The starting design was a nanobody directed at HemP, a hemin uptake protein from Burkholderiales.

Target sequence: MLNVVLPTDPPAEPKADAPDTSGGACQLPLRLRSVDLLQGTDEVLIEHEGACYRLRRTALGRLILTK

Starting design: DVQLVESGGGLVQAGGSLRLSCAASGFTISTANVSWGRQAPGKGREWVSDIDNDTGATYYASSVKGRFTISRDNAKNTLYLQMNNLKPEDTALYYCVKDDFEGDRMSTVWGQGTQVTVSS

Modelled complex:
Amino acid sequence: MLNVVLPTDPPAEPKADAPDTSGGACQLPLRLRSVDLLQGTDEVLIEHEGACYRLRRTALGRLILTK
Amino acid sequence: DVQLVESGGGLVQAGGSLRLSCAASGFTISTANVSWGRQAPGKGREWVSDIDNDTGATYYASSVKGRFTISRDNAKNTLYLQMNNLKPEDTALYYCVKDDFEGDRMSTVWGQGTQVTVSS
Repeated sequence: MLNVVLPTDPPAEPKADAPDTSGGACQLPLRLRSVDLLQGTDEVLIEHEGACYRLRRTALGRLILTK
Repeated sequence: DVQLVESGGGLVQAGGSLRLSCAASGFTISTANVSWGRQAPGKGREWVSDIDNDTGATYYASSVKGRFTISRDNAKNTLYLQMNNLKPEDTALYYCVKDDFEGDRMSTVWGQGTQVTVSS
């Protein structure tokens, strides 16, 4: 059984604009898609300055970062 | 063995309050990722709230922020959702979800849910 689609943004941050695949100019700040980071998994590790953080996607579509 | 049982739902008028409970068995709730979700009639599942196990920080969907409060009683192994100032659009089946991460994969346990109906 596959997990549900991408969650809403974390409570503290504003939502990004609607997706646009027409090939327009890159906007700042850069937009990354969680599906590209997770690549079909539910957790990836992010190494940052000697520490390791866990980027996880939950069943209700929450994207969370834990240590 | 692992089980989540929700209770506390009911019929309430707009502006009213309800307190939902999610009783966990078969695991220790403070060590797991357990969240509140809801599903309104004819709609998909929606994340509502959760608590970070390490920090105790609480998070809410924008549609409920300021009105709902999540809390956890580790001695009773129970997660709560205090819902104040209820609106008709809060009408939904409310449920808990336990997410287990093993390696890069996740598995879930779903509660059956408790119905909340808000009349105007």

All structures were computed, and each effect reflects a model's assessment of the interface, not a measurement. Residues are numbered sequentially along each chain, not by an antibody scheme.

The nanobody sat around the target's A59–L60 loop. Binder residues W47, Y95, V97 and W110 enclosed L60, while D99, M106, T108 and W110 met A59. Beside this loop, target R62 formed a salt bridge with binder D50 and lay against W47 and Y59. CDR3 also reached target residues 41 to 43 and the strand spanning R56 to T58.

## Asparagine at 101

For F to N at position 101, predicted binding to the target was lower. This CDR3 phenylalanine had rested against target D42, R56, R57 and T58. The variant could not be placed reliably, but a small polar amide probably could not replace the ring's broad surface.

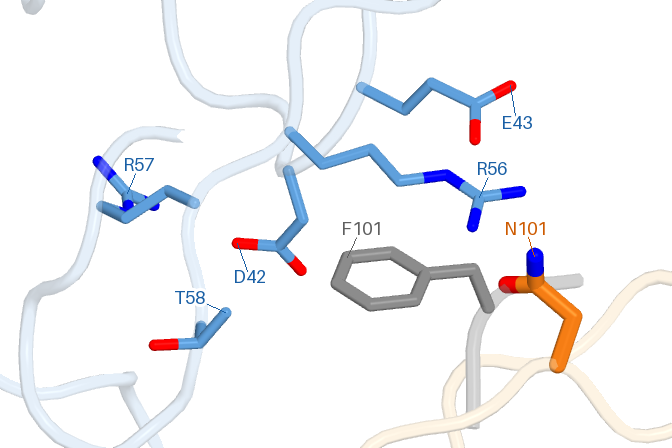
F (gray) to N (orange) at position 101, overlaid on the earlier pose, with target D42, E43, R56, R57 and T58 in blue. Here and below, any dashes link polar atoms that lie close in one sampled model; the text counts only contacts that most of the models share.

## Tyrosine at 50

The predicted effect of D to Y at position 50 was weaker binding. In CDR2, the aspartate had paired with the positive charge of target R62. No dependable pose emerged for the variant, although a neutral tyrosine could not have kept that salt bridge and may also have crowded the arginine.

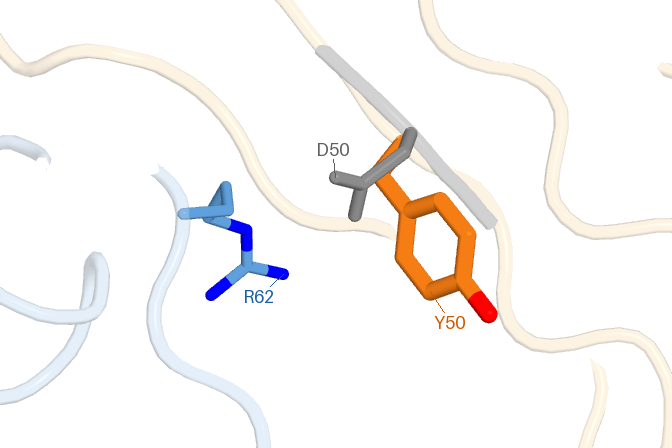
D to Y at position 50, overlaid on the earlier pose, with target R62.

## Glycine at 35

Judged against the working design, the variant with S to G at position 35 had a far looser predicted hold. The CDR1 serine had only grazed target L60, and the variant's placement was uncertain. So small a contact did not explain the loss; glycine may have made the local backbone too flexible.

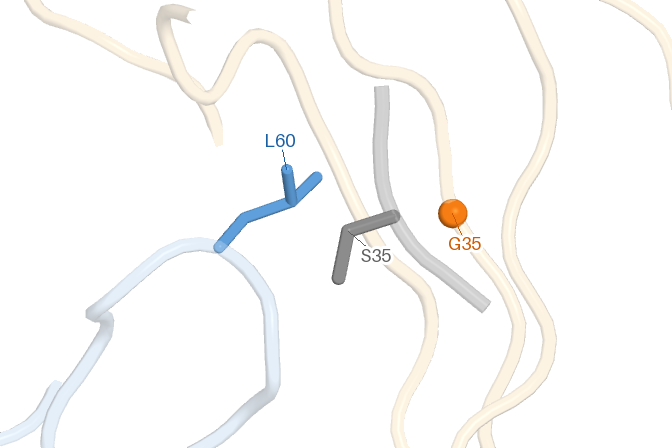
S to G at position 35, with target L60.

## Glutamine at 59

In short, Y to Q at position 59 left predicted binding about the same. The CDR2 tyrosine had lain against target R62, whereas glutamine scarcely reached it, suggesting that this packing contributed little. The mutation was not kept.

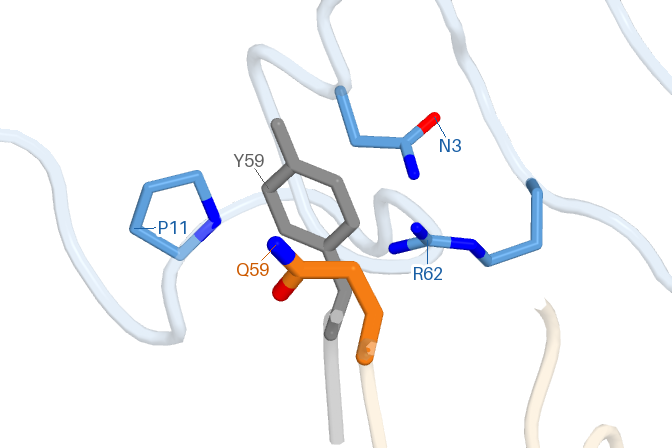
Y to Q at position 59, with target N3, P11 and R62.

## Leucine at 105

The predicted consequence of R to L at position 105 was weakened binding. This CDR3 arginine had made only glancing contact with target D42, and the variant had no trustworthy pose, so the contacts left the cause open. Losing a positive charge near the acidic D42 and E43 was one possibility.

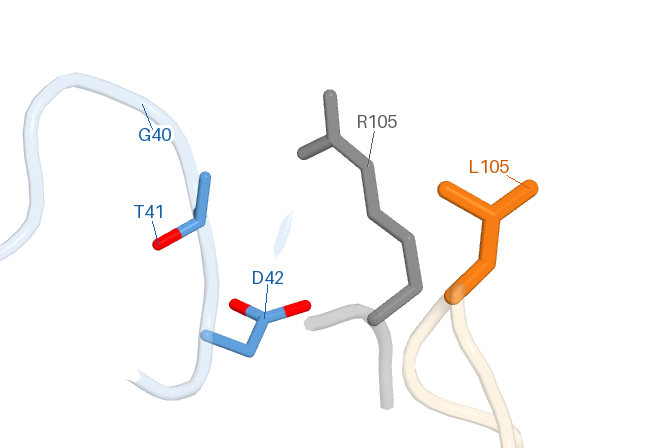
R to L at position 105, overlaid on the earlier pose, with target G40, T41 and D42.

## Glycine at 104

For D to G at position 104, predicted binding was higher. The aspartate had leaned on target T41 while its backbone hydrogen-bonded to the backbones of D42 and E43. Glycine gave up the T41 contact but kept those bonds, and binder F101 gained a contact with E43.

Removing a negative charge beside two acidic residues may have eased repulsion, and glycine may have let CDR3 bend more comfortably. This variant became the working design.

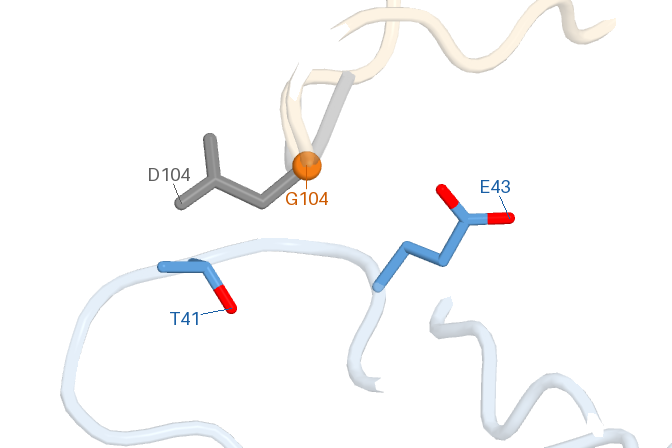
D to G at position 104, with target T41 and E43.

## Isoleucine at 101

The expected effect of F to I at position 101 was much weaker binding. The ring had by now spanned target D42, E43, R56, R57 and T58, and the variant found no reliable placement. Hydrophobicity alone seemed insufficient, perhaps because a branched side chain cannot lie along this patch as a flat ring does.

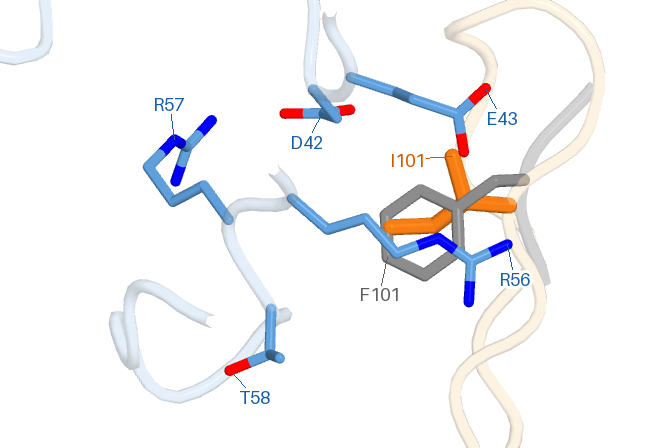
F to I at position 101, with target D42, E43 and R56 to T58.

## Phenylalanine at 99

Compared with the working design, the variant with D to F at position 99 had a far looser modelled hold. The CDR3 aspartate had nestled against target T58 and A59, hydrogen-bonding to the A59 backbone. The new pose was uncertain, but a phenyl ring cannot make that bond and may have been too bulky.

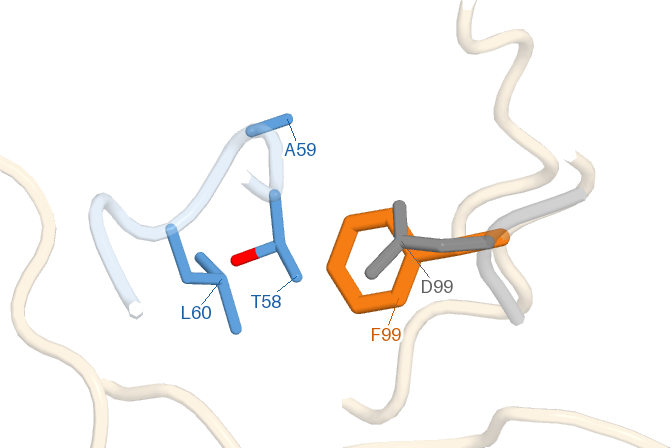
D to F at position 99, with target T58, A59 and L60.

## Isoleucine at 33

Put briefly, N to I at position 33 gave better predicted binding. The CDR1 asparagine had merely brushed target T58 and I64. Isoleucine settled against I64, and binder T108 regained contact with target A59. Pairing two aliphatic side chains probably buried nonpolar surface that the amide had covered poorly. The mutation joined G104 in the working design.

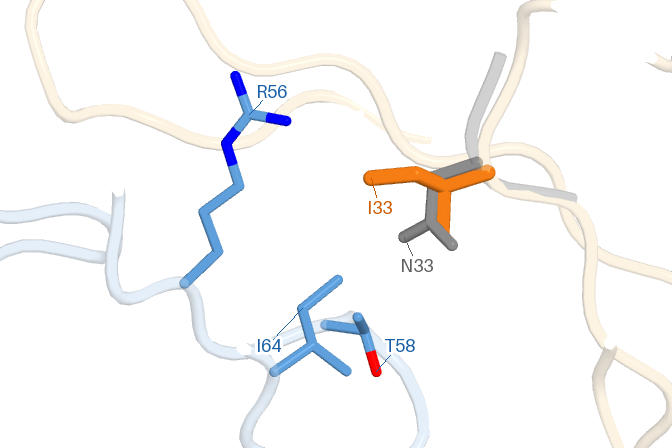
N to I at position 33, with target R56, T58 and I64.

## Proline at 53

The computed consequence of N to P at position 53 was preserved binding. Neither residue made a lasting contact with the target from this CDR2 position, which probably explained the tolerance. The working design kept asparagine.

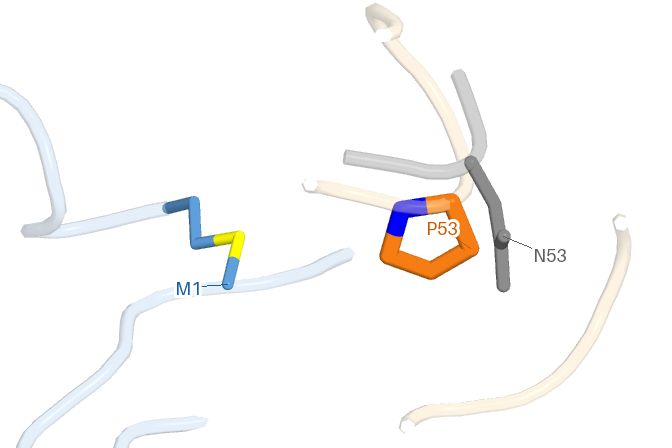
N to P at position 53, with target M1.

## Arginine at 104

For G to R at position 104, predicted binding was far lower. Arginine rested on target T41, but the backbone hydrogen bonds to D42 and E43 disappeared, as did one from binder R105 to the target's G40 backbone. Added packing between binder D50 and target R62 did not compensate.

A complementary charge was thus not enough. Since glycine outranked both aspartate and arginine, room and freedom for the backbone to pair probably mattered more.

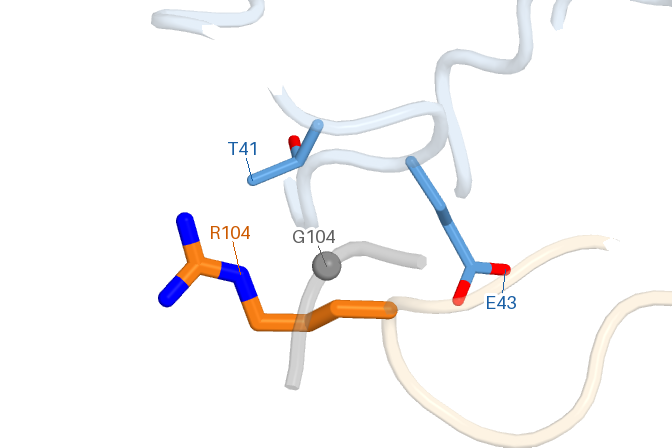
G to R at position 104, with target T41 and E43.

## Arginine at 101

The modelled effect of F to R at position 101 was much weaker binding. No settled pose emerged for the variant. Although the ring's partners had included the acidic target residues D42 and E43, they also included R56 and R57, so arginine may have introduced repulsion while sacrificing aromatic packing.

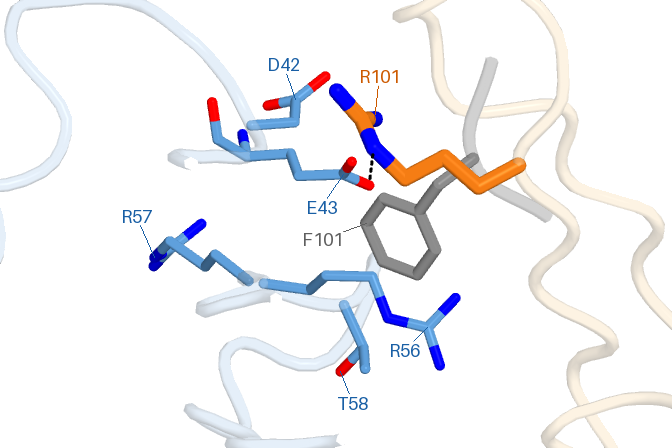
F to R at position 101, with target D42, E43 and R56 to T58.

## Tyrosine at 99

Set against the working design, the variant with D to Y at position 99 had a looser predicted hold. Tyrosine still lay against target T58 and A59, but the hydrogen bond to the A59 backbone was gone, along with binder T108's contact with A59. Both aromatic replacements pointed to the value of a compact hydrogen-bond acceptor here.

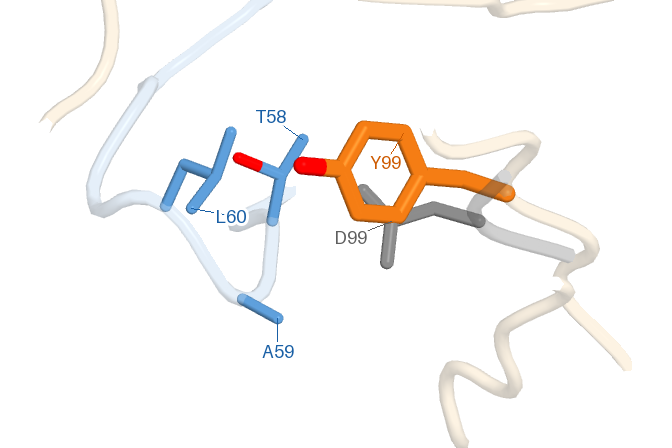
D to Y at position 99, with target T58, A59 and L60.

## Tryptophan at 59

In brief, Y to W at position 59 made little difference to predicted binding. Tryptophan maintained the contact with target R62 and also reached N3, near the target's amino terminus. That extra contact apparently added little, and tyrosine stayed.

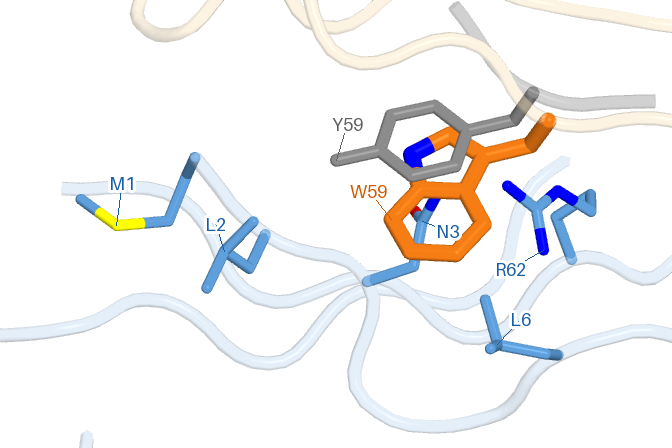
Y to W at position 59, with target M1, L2, N3, L6 and R62.

## Alanine at 108

The predicted consequence of T to A at position 108 was strengthened binding. The CDR3 threonine had pressed against target A59, which alanine only skimmed. Binder D99 also lost its packing against A59, and M106 its packing against T58.

These losses did not explain the gain, though a smaller side chain may have relieved crowding beside the target loop. The mutation was carried forward with I33 and G104.

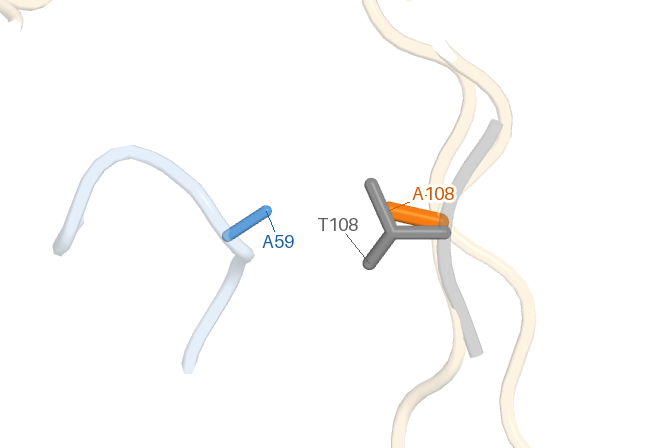
T to A at position 108, with target A59.

## Proline at 51

For I to P at position 51, modelled binding was steady. This CDR2 position had no persistent target contact before or after, consistent with a minor role in recognition. That did not establish whether the fold would tolerate proline, and the mutation was not retained.

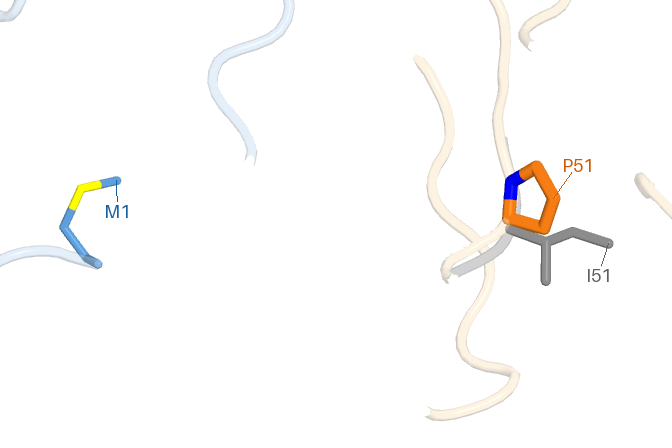
I to P at position 51, with target M1.

## Threonine at 106

The expected effect of M to T at position 106 was weaker binding. Threonine preserved both the backbone hydrogen bond to target D42 and the packing against it, but lost methionine's contact with A59. The shorter, branched side chain apparently could not span the two target loops from its place in CDR3.

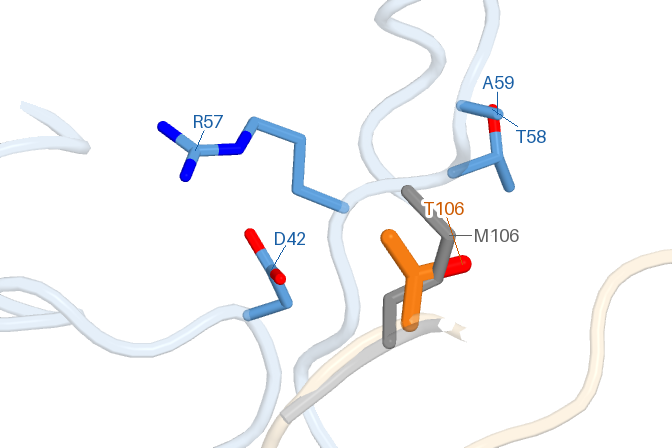
M to T at position 106, with target D42, R57, T58 and A59.

## Glutamine at 59, revisited

Judged against the working design, the variant with Y to Q at position 59 had a predicted hold neither firmer nor looser. Glutamine again made only marginal contact with target R62, while binder D99 recovered its packing against target A59. The ring seemed dispensable in this background too, and the working design was left unchanged.

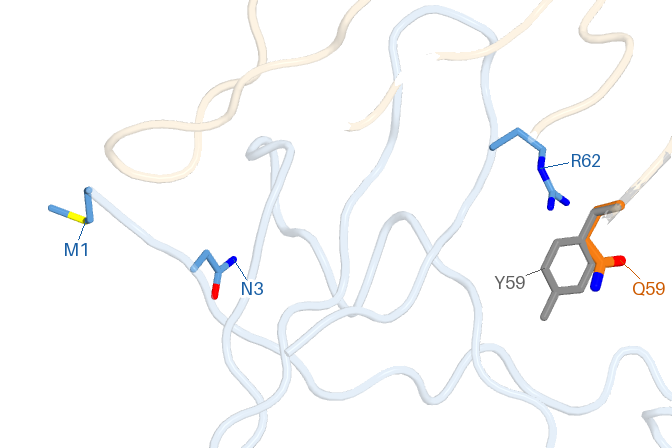
Y to Q at position 59, with target M1, N3 and R62.

## The resulting design

The best design of the series combined N to I at position 33, D to G at position 104 and T to A at position 108. Its predicted binding was far better than that of the starting design, and its interface was modelled with moderate confidence.

Final design: DVQLVESGGGLVQAGGSLRLSCAASGFTISTAIVSWGRQAPGKGREWVSDIDNDTGATYYASSVKGRFTISRDNAKNTLYLQMNNLKPEDTALYYCVKDDFEGGRMSAVWGQGTQVTVSS

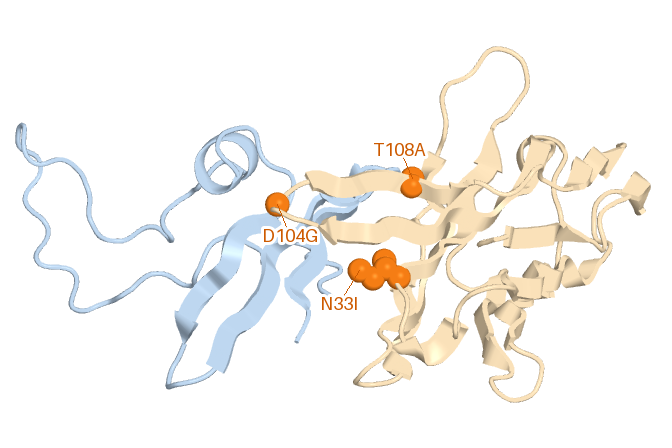
The whole final complex, with the target in pale blue, the binder in pale orange and side chains that differ from the start as orange spheres.

Against HemP, the predictions favored a binder with an aromatic ring at 101 lying across target D42, E43, R56 and R57. They favored aspartate at 99 for the A59 backbone, aspartate at 50 for R62, and an aliphatic residue at 33 for I64. Along the target's acidic stretch, they preferred glycine at 104 for backbone pairing, arginine over leucine at 105, and methionine at 106, long enough to reach A59 as well. Alanine was preferred to threonine at 108, and serine to glycine at 35, for reasons the contacts left unclear. Binder W47, Y95, V97 and W110 supplied a hydrophobic seat for target L60, though none was varied.

Binder positions 51, 53 and 59 tolerated the mutations tried without benefit. The changes that the predictions argued most strongly against were replacing the ring at 101, placing phenylalanine at 99, putting arginine at 104 and removing the side chain at 35.